# A nanobody interface with a Paenibacillus stress protein

The target was a stress protein from Paenibacillus.

Target sequence: MYEHLVLLKVKDSFTAEQREETVKKALAFKEEVPGILGISAGVIETENPQHKQGFALALRLTFEDKQACLHYDAHPAHQAFLKEVGPYIEEIIIADYPF

Starting nanobody sequence: QVQLVESGGGLVQPGGSLRLSCAASGFTISDNVMSWVRQAPGEGFEWVSSILWNGVTIDGDSAKGRFTTSRDDAKNTLYLQMSNLQPEDTGVYYCATAGGFTIGGRYDSWGQGTQVTVSS

Computed backbone of the complex, before any changes:
């Protein structure tokens, strides 16, 4: 299996409502993209600012294998998500690993 | 050593077009988020557009419908095709990167810039 973890830091202009809508769009990948075994996404509620480091959104996708993750990267649903959310993103951390 | 060199600026009439180039060395542009940023006289920096590692382009409000960002991975070169230029597009245009995953934020590496002047 292959894990894909994402943390997003977003502009202050990206409202709480927009953040929640982004989470819903990310969760929809489960139905739109082949090879996703599991997904979670949420608005980060970490209370300690030193632990949070200003990141606002987290996504976790579990794929069948690395090839499924590579296909997701190029998939139209993912590309549309990036075009829509990208203008509001300041930083991204990505962690990919097999397990 | 990371280097970014912009070119292709110049004087153009309103409604005109220009194509900017940014030659990169010391790193692979397709592994990074690459951005175009501009500065009008007496103003701060404005993010124009970005291109992601997977080729997805993300446009700022000023670029939508008029500017197209692209890259040539074999030449390690970033491009900005500008059309329907107006006087408010006048400024110095920079290509920039933060050595990773910054979109529209703080940048660690910048070129020297290329001047675009739109005047009748």
């Amino acid at each position: 299996m292959y894990e894909h973890l994402v943390l997003l830091k977003v502009k202050d202009s990206f409202t709480a409502e927009q953040r929640e809508e982004t989470v819903k769009k990310a969760l929809a990948f489960k139905e739109e993209v082949p090879g996703i075994l599991g997904i979670s996404a949420g608005v980060i509620e970490t209370e300690n600012p030193q632990h949070k480091q200003g990141f606002a959104l987290a996504l976790r996708l579990t794929f069948e294998d690395k090839q499924a993750c590579l296909h997701y990267d190029a998939h139209p649903a993912h590309q549309a998500f990036l075009k829509e959310v990208g203008p509001y993103i300041e930083e991204i951390i990505i962690a990919d690993y097999p397990f | 050593q990371v280097q970014l060199v912009e070119s292709g600026g110049g004087l153009v009439q309103p409604g005109g077009s220009l194509r900017l180039s940014c030659a990169a060395s010391g790193f692979t542009i397709s592994d990074n988020v690459m951005s175009w940023v501009r500065q009008a006289p007496g103003e701060g920096f404005e993010w124009v557009s970005s291109i992601l590692w997977n080729g997805v382009t993300i446009d700022g409000d000023s670029a939508k419908g008029r500017f197209t960002t692209s890259r040539d991975d074999a030449k390690n070169t970033l491009y900005l095709q500008m059309s329907n230029l107006q006087p408010e597009d006048t400024g110095v245009y920079y290509c920039a990167t933060a050595g990773g995953f910054t979109i529209g934020g703080r940048y660690d590496s910048w070129g020297q810039g290329t001047q675009v002047t739109v005047s009748s």

All structures and changes in binding described here were computed, and none was measured.

## CDR2 and CDR3 at the target's helices and strand

The first mutant was Val56Tyr + Ile103Phe (numbered sequentially along the chain). The binder's Val56, in CDR2, had rested against the target's helical residues Gln79, Leu82 and Lys83, and Ile103, in CDR3, against target Ile89. Predicted affinity fell. The mutant could not be placed reliably on the target, so its contacts were unknown, but either aromatic ring may have been too bulky.

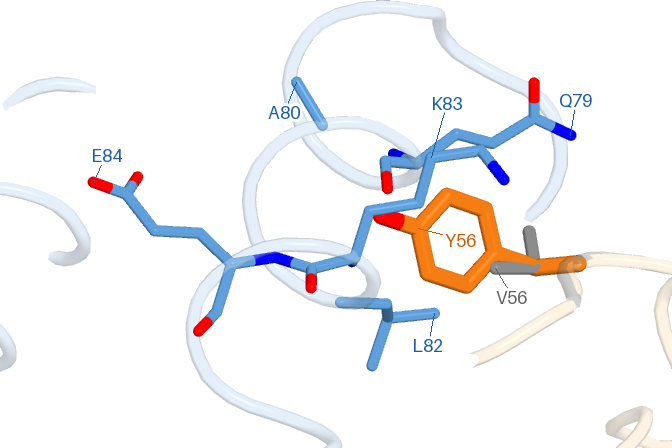
Val56Tyr overlaid on the starting pose, with the old side chain gray, the new one orange and target residues, including Gln79, Leu82 and Lys83, blue. Throughout, dashed lines are the polar contacts of just the one model drawn; the text goes by what most predictions agree on, which may be fewer bonds.

Asn54Leu + Asp59Trp + Gly104Asp was also made from the starting design. Asn54 had hydrogen-bonded to the backbone of target Asp73, while Asp59 and Gly104 had only grazed target Pro87 and Lys11, respectively. The modelled interaction got weaker, and no dependable binding geometry emerged. Leucine cannot make asparagine's side-chain hydrogen bond, which was one possible cause.

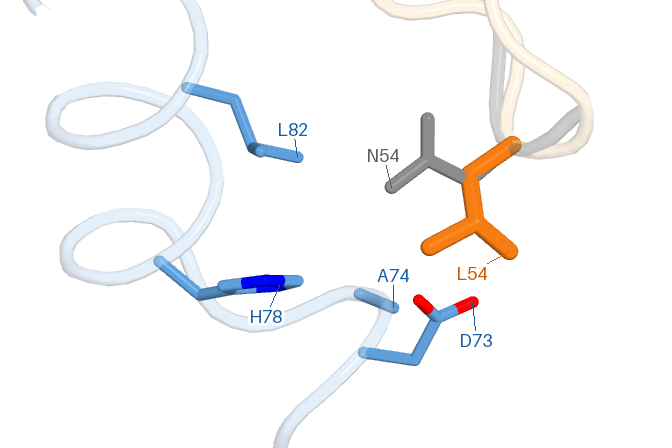
Asn54Leu overlaid on the starting pose near target Asp73, His78 and Leu82.

Leu52Trp + Ile58Leu altered two hydrophobic CDR2 residues, the first lying against target Leu82 and the second against target Gly86 and Pro87. The pair was predicted to be harmful and left the binder's placement uncertain. Both positions stayed hydrophobic, which suggested that size or shape mattered on this helical surface.

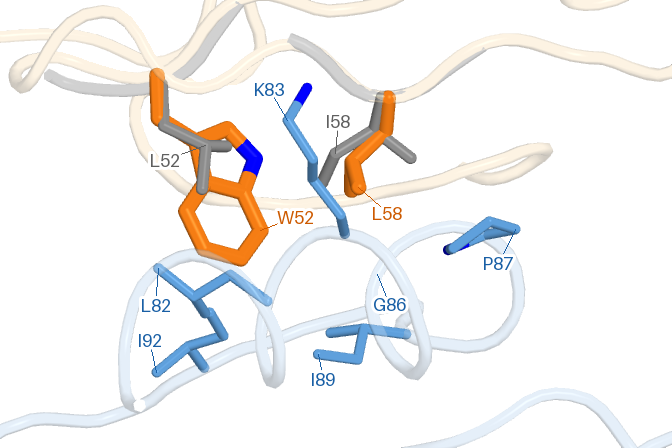
Leu52Trp and Ile58Leu overlaid on the starting pose near target Leu82, Gly86 and Pro87.

Val56Trp + Ile58Leu + Phe101Trp changed the residues covering the target's Gln79 to Pro87 stretch, along with Phe101, whose backbone had hydrogen-bonded to that of target Ile92. Predicted affinity fell, with no clear bound arrangement. This second aromatic residue at position 56 may have caused crowding, although neither was tested alone.

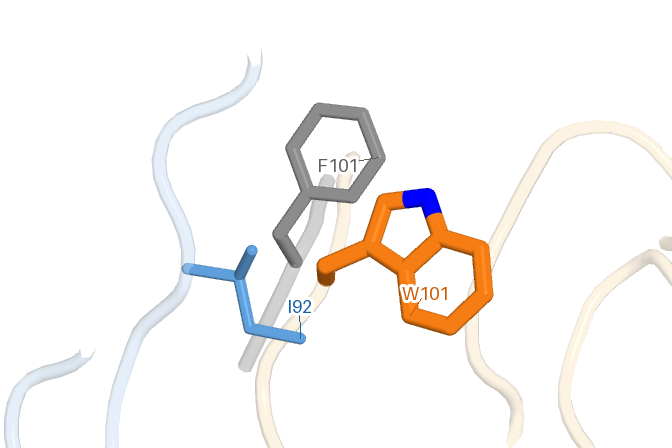
Phe101Trp overlaid on the starting pose beside target Ile92.

Asn54Gln + Gly104Thr lengthened the amide that had bonded to the backbone of target Asp73 and replaced the glycine near target Lys11. The modelled interaction got stronger, and this mutant became the best design so far. Gln54 lay against target Asp73 and hydrogen-bonded to it. Thr104 contacted target Lys11 and Pro87 and bonded to the backbone of target Ile89 through both its main chain and its side chain. Threonine favors an extended backbone and offers a hydroxyl, so it plausibly anchored CDR3, though Gln54 may have shared in the gain.

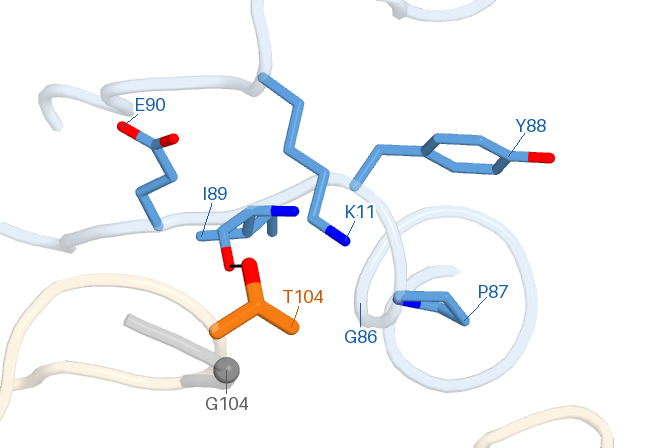
Gly104Thr with target Lys11, Pro87 and Ile89.

## The surface from target Lys83 to Ile94

Ile58Phe + Thr104Asp was built on the design carrying Gln54 and Thr104. There, Ile58 had touched target Leu82, Gly86 and Pro87, and Thr104 had held the backbone of target Ile89. Predicted affinity fell sharply, and no contacts could be assigned with confidence. An aspartate side chain cannot donate a hydrogen bond as threonine's can, and phenylalanine may have fitted poorly against the helix.

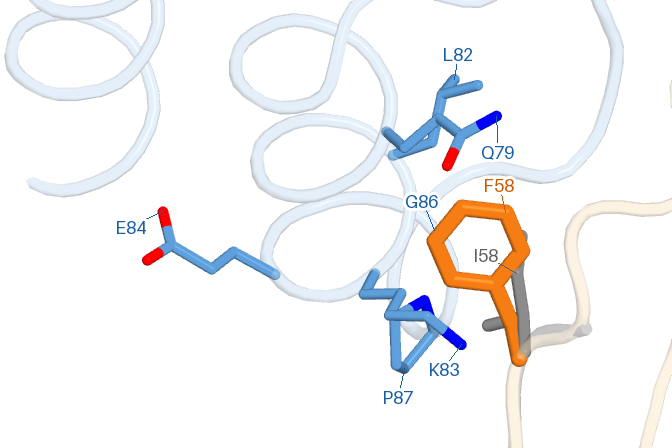
Ile58Phe overlaid on the earlier pose near target Leu82, Gly86 and Pro87.

Ile58Trp + Ile103Leu + Thr104Ile changed the same two positions and also Ile103, which had contacted target Ile89 and Ile92 and paired its backbone with target Glu90. The modelled interaction became much weaker and its geometry uncertain. Isoleucine kept threonine's branching but lacked its hydroxyl, a possible cost alongside the bulk of Trp58.

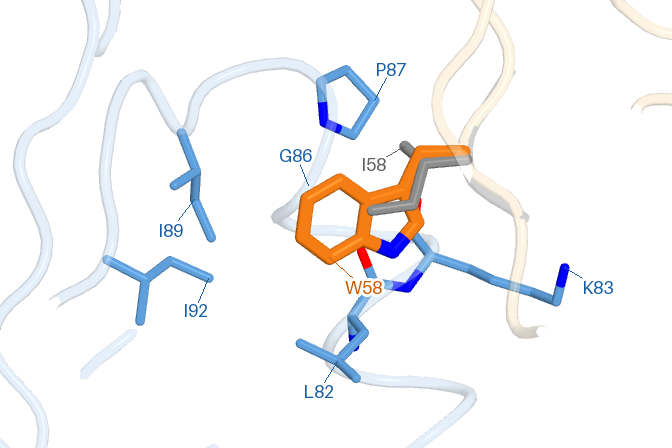
Ile58Trp overlaid on the earlier pose near target Leu82, Pro87 and Ile89.

In Trp53Tyr + Phe101Trp + Thr104Trp, the original aromatic residues had lain against target Ile94 and Ile92, respectively, and Thr104 against target Lys11 and Pro87. The combination was predicted to be very harmful. No reliable complex was obtained, but reshaping both rings while removing the threonine could have disturbed much of the contact along the strand.

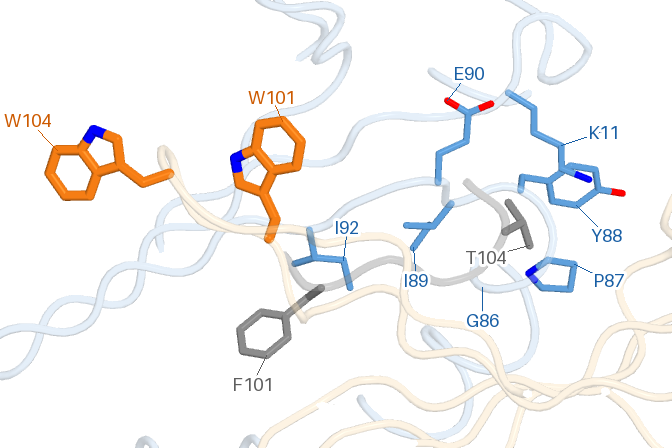
Thr104Trp and Phe101Trp overlaid on the earlier pose near target Lys11, Ile89 and Ile92.

Val56Pro + Thr104Tyr replaced a valine touching target Gln79 and the threonine bonded to target Ile89. A large fall in predicted affinity followed, with the binder's position unresolved. Proline may have distorted CDR2, and tyrosine's hydroxyl probably lay too far from the main chain to stand in for threonine's.

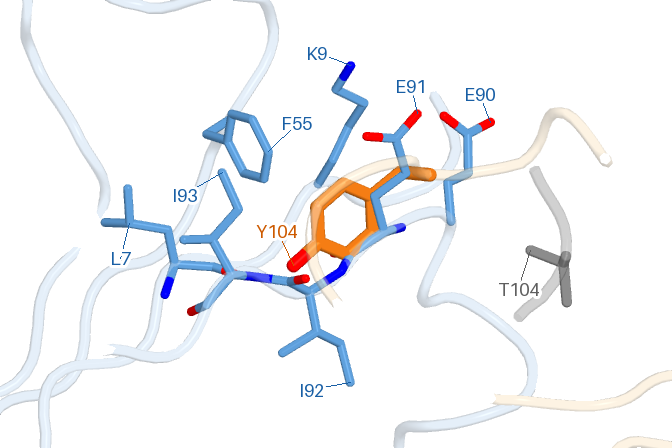
Thr104Tyr overlaid on the earlier pose, with target Lys9, Glu90 and Glu91 among the residues drawn.

Phe101His + Gly105Tyr was confined to CDR3. Phe101 had both packed against target Ile92 and bonded to its backbone, whereas Gly105 had only brushed target Glu90. The modelled interaction got far weaker and yielded no trustworthy contacts. The more polar histidine may have suited the target's isoleucine poorly, or position 105 may have lacked room for a ring.

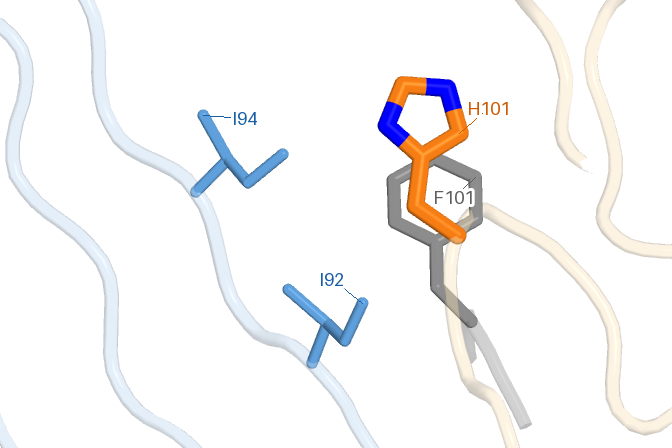
Phe101His overlaid on the earlier pose near target Ile92 and Ile94.

Thr57Gln + Ile58Leu + Ile103Lys came next. The backbone of Thr57 had bonded to target Lys83, Ile58 had covered target Leu82, Gly86 and Pro87, and Ile103 had met target Ile89 and Ile92. Predicted affinity dropped steeply, and the mutant had no well-defined placement. Putting a charged lysine against two isoleucines was a plausible penalty.

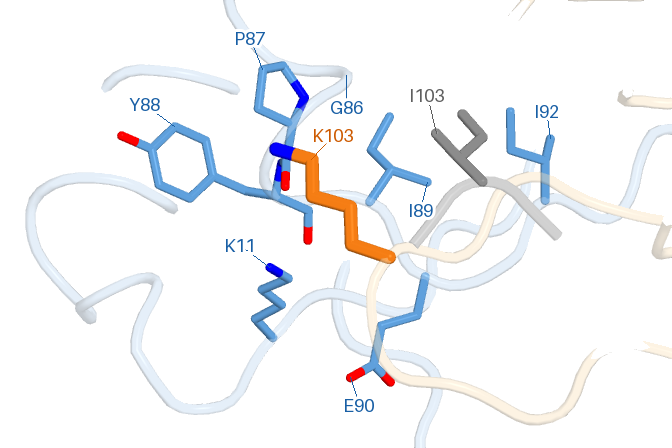
Ile103Lys overlaid on the earlier pose near target Ile89, Glu90 and Ile92.

Trp53Tyr + Phe101Val reduced the side chains that had covered target Ile94 and Ile92. These substitutions were predicted to be strongly harmful. The bound structure was uncertain, but smaller residues would probably have buried less of the strand's hydrophobic face.

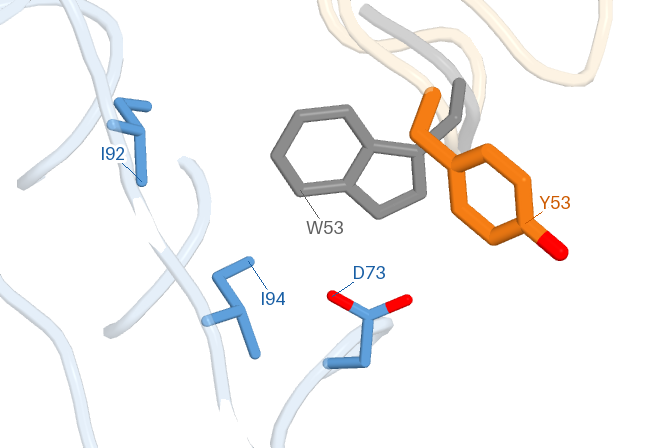
Trp53Tyr overlaid on the earlier pose near target Asp73, Ile92 and Ile94.

Thr104Leu + Gly105Thr exchanged the threonine bonded to target Ile89 and the glycine beside target Glu90. The modelled interaction weakened greatly, without a credible pose. A threonine one position further along apparently could not make up for the one removed.

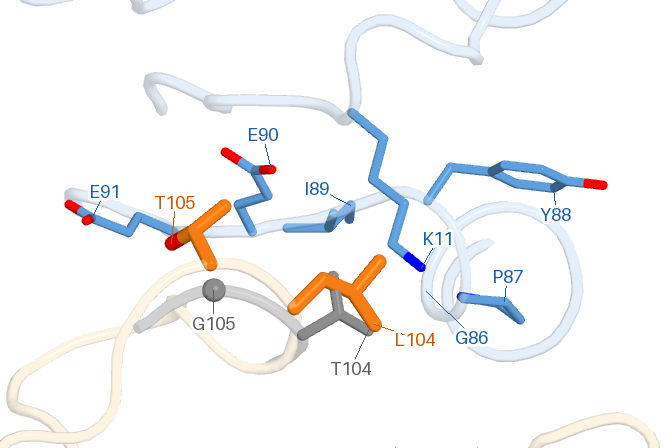
Thr104Leu and Gly105Thr overlaid on the earlier pose near target Lys11, Ile89 and Glu90.

## CDR1 and the residues facing target Asp73, Lys83 and the strand

Met34Val + Thr57Val + Gly100Arg was again made from the design carrying Gln54 and Thr104. Neither Met34, in CDR1, nor Gly100, in CDR3, had made lasting contact, and Thr57 had bonded through its backbone to target Lys83. Predicted affinity rose sharply, and all three substitutions were kept.

Arg100 lay against target Glu91 and formed a salt bridge with it. Val57 retained the backbone bond, which needs no side-chain hydroxyl, and Val34 made no steady contact. Elsewhere, Trp53 gained a hydrogen bond to target Asp73 as Gln54 lost its own, Phe101 reached target Ile94, and Ile103 reached target Gly86. The new charge pair was the likeliest explanation, although no mutant isolated it.

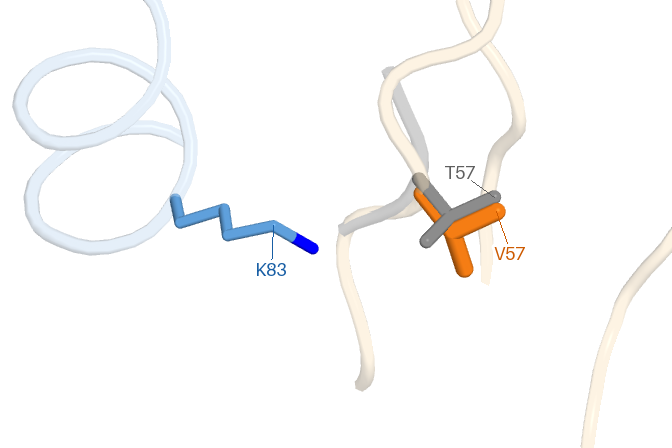
Thr57Val with target Lys83.

Asn32Ser + Phe101Tyr combined a CDR1 position that had no persistent contact with the ring that lay on target Ile94. The pair was predicted to be helpful and gave the best design so far. Tyr101 kept the backbone bond to target Ile92 and packed against both that residue and target Ile94, while Trp53 also gained contact with target Ile92. Fuller coverage of the two isoleucines may have been responsible. Ser32 did not engage the target, but an indirect effect remained possible.

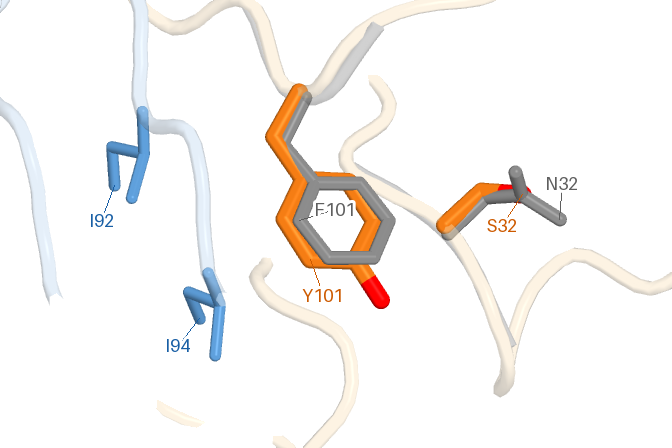
Phe101Tyr and Asn32Ser, with target Ile92 and Ile94.

Val57Leu + Thr104Asp was made on that background. The backbone of Val57 had bonded to target Lys83, and Thr104 had still engaged target Lys11, Pro87 and Ile89. The modelled interaction got much weaker, and the binder could not be positioned with confidence. Every mutant that replaced Thr104 had now fared much worse, which pointed to a need for its small, hydroxyl-bearing side chain, though each also carried other substitutions.

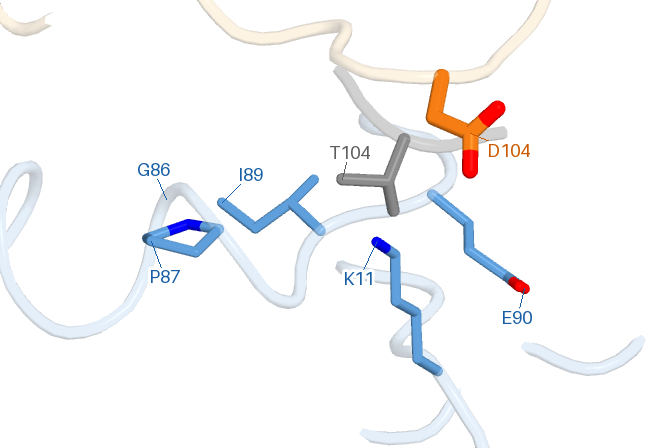
Thr104Asp with target Lys11, Pro87 and Ile89.

Gln54Asn + Gly99Arg returned position 54 to its starting residue and added a charge to CDR3. In the best design so far, Gln54 had again shown a hydrogen bond to target Asp73, and Gly99 had made no stable contact. Predicted affinity rose, and both substitutions were retained. Asn54 bonded to both the backbone and the side chain of target Asp73, and contact with target Leu82 passed from the binder's Ile58 to its Val56. The shorter amide may have fitted this background better, but the opposite exchange had also been part of a helpful mutant. Arg99 made no steady contact, so the contacts did not explain any contribution from it.

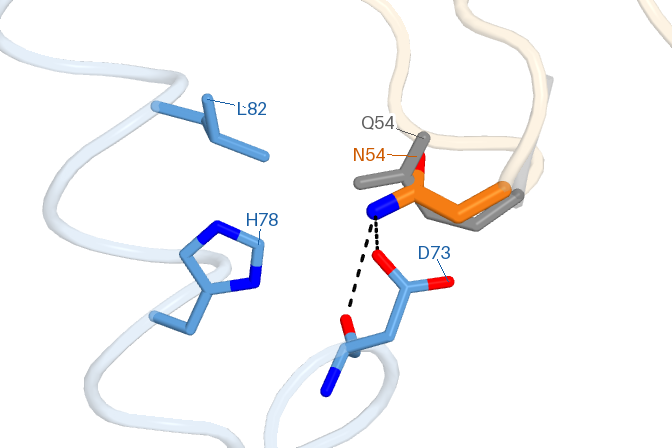
Gln54Asn with target Asp73, His78 and Leu82.

## The whole interface

That last mutant was the best design overall, with a confidently modelled interface and far higher predicted affinity than the start. It carried Asn32Ser + Met34Val + Thr57Val + Gly99Arg + Gly100Arg + Phe101Tyr + Gly104Thr.

Final nanobody sequence: QVQLVESGGGLVQPGGSLRLSCAASGFTISDSVVSWVRQAPGEGFEWVSSILWNGVVIDGDSAKGRFTTSRDDAKNTLYLQMSNLQPEDTGVYYCATARRYTITGRYDSWGQGTQVTVSS

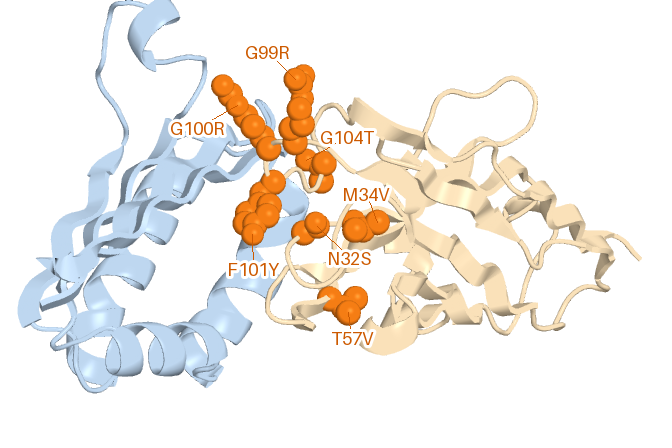
The final complex, with the target pale blue, the binder pale orange and the side chains that differ from the start as orange spheres.

The predictions favored a CDR3 that paired its backbone with the target's: Tyr101 with target Ile92, Ile103 and Gly105 with target Glu90, and Thr104 with target Ile89. Along this stretch they favored threonine at 104, an aliphatic residue at 103, and large aromatics, Trp53 and Tyr101, over target Ile92 and Ile94. Arginine at 100 complemented target Glu91 and lay against target Ile93, despite the like charge of target Lys9 nearby.

On the helical surface, the favored binder kept a hydrogen-bonding amide at 54 for target Asp73. Its modest aliphatic residues Leu52, Val56 and Ile58 covered the target from Gln79 to Pro87, with framework Trp47 also on that proline. The predictions argued against aromatic bulk at 52, 56 or 58, smaller side chains at 53 or 101, a charge at 103, and replacing Thr104 or Gly105. Because every mutant combined substitutions, each of these preferences remained an inference.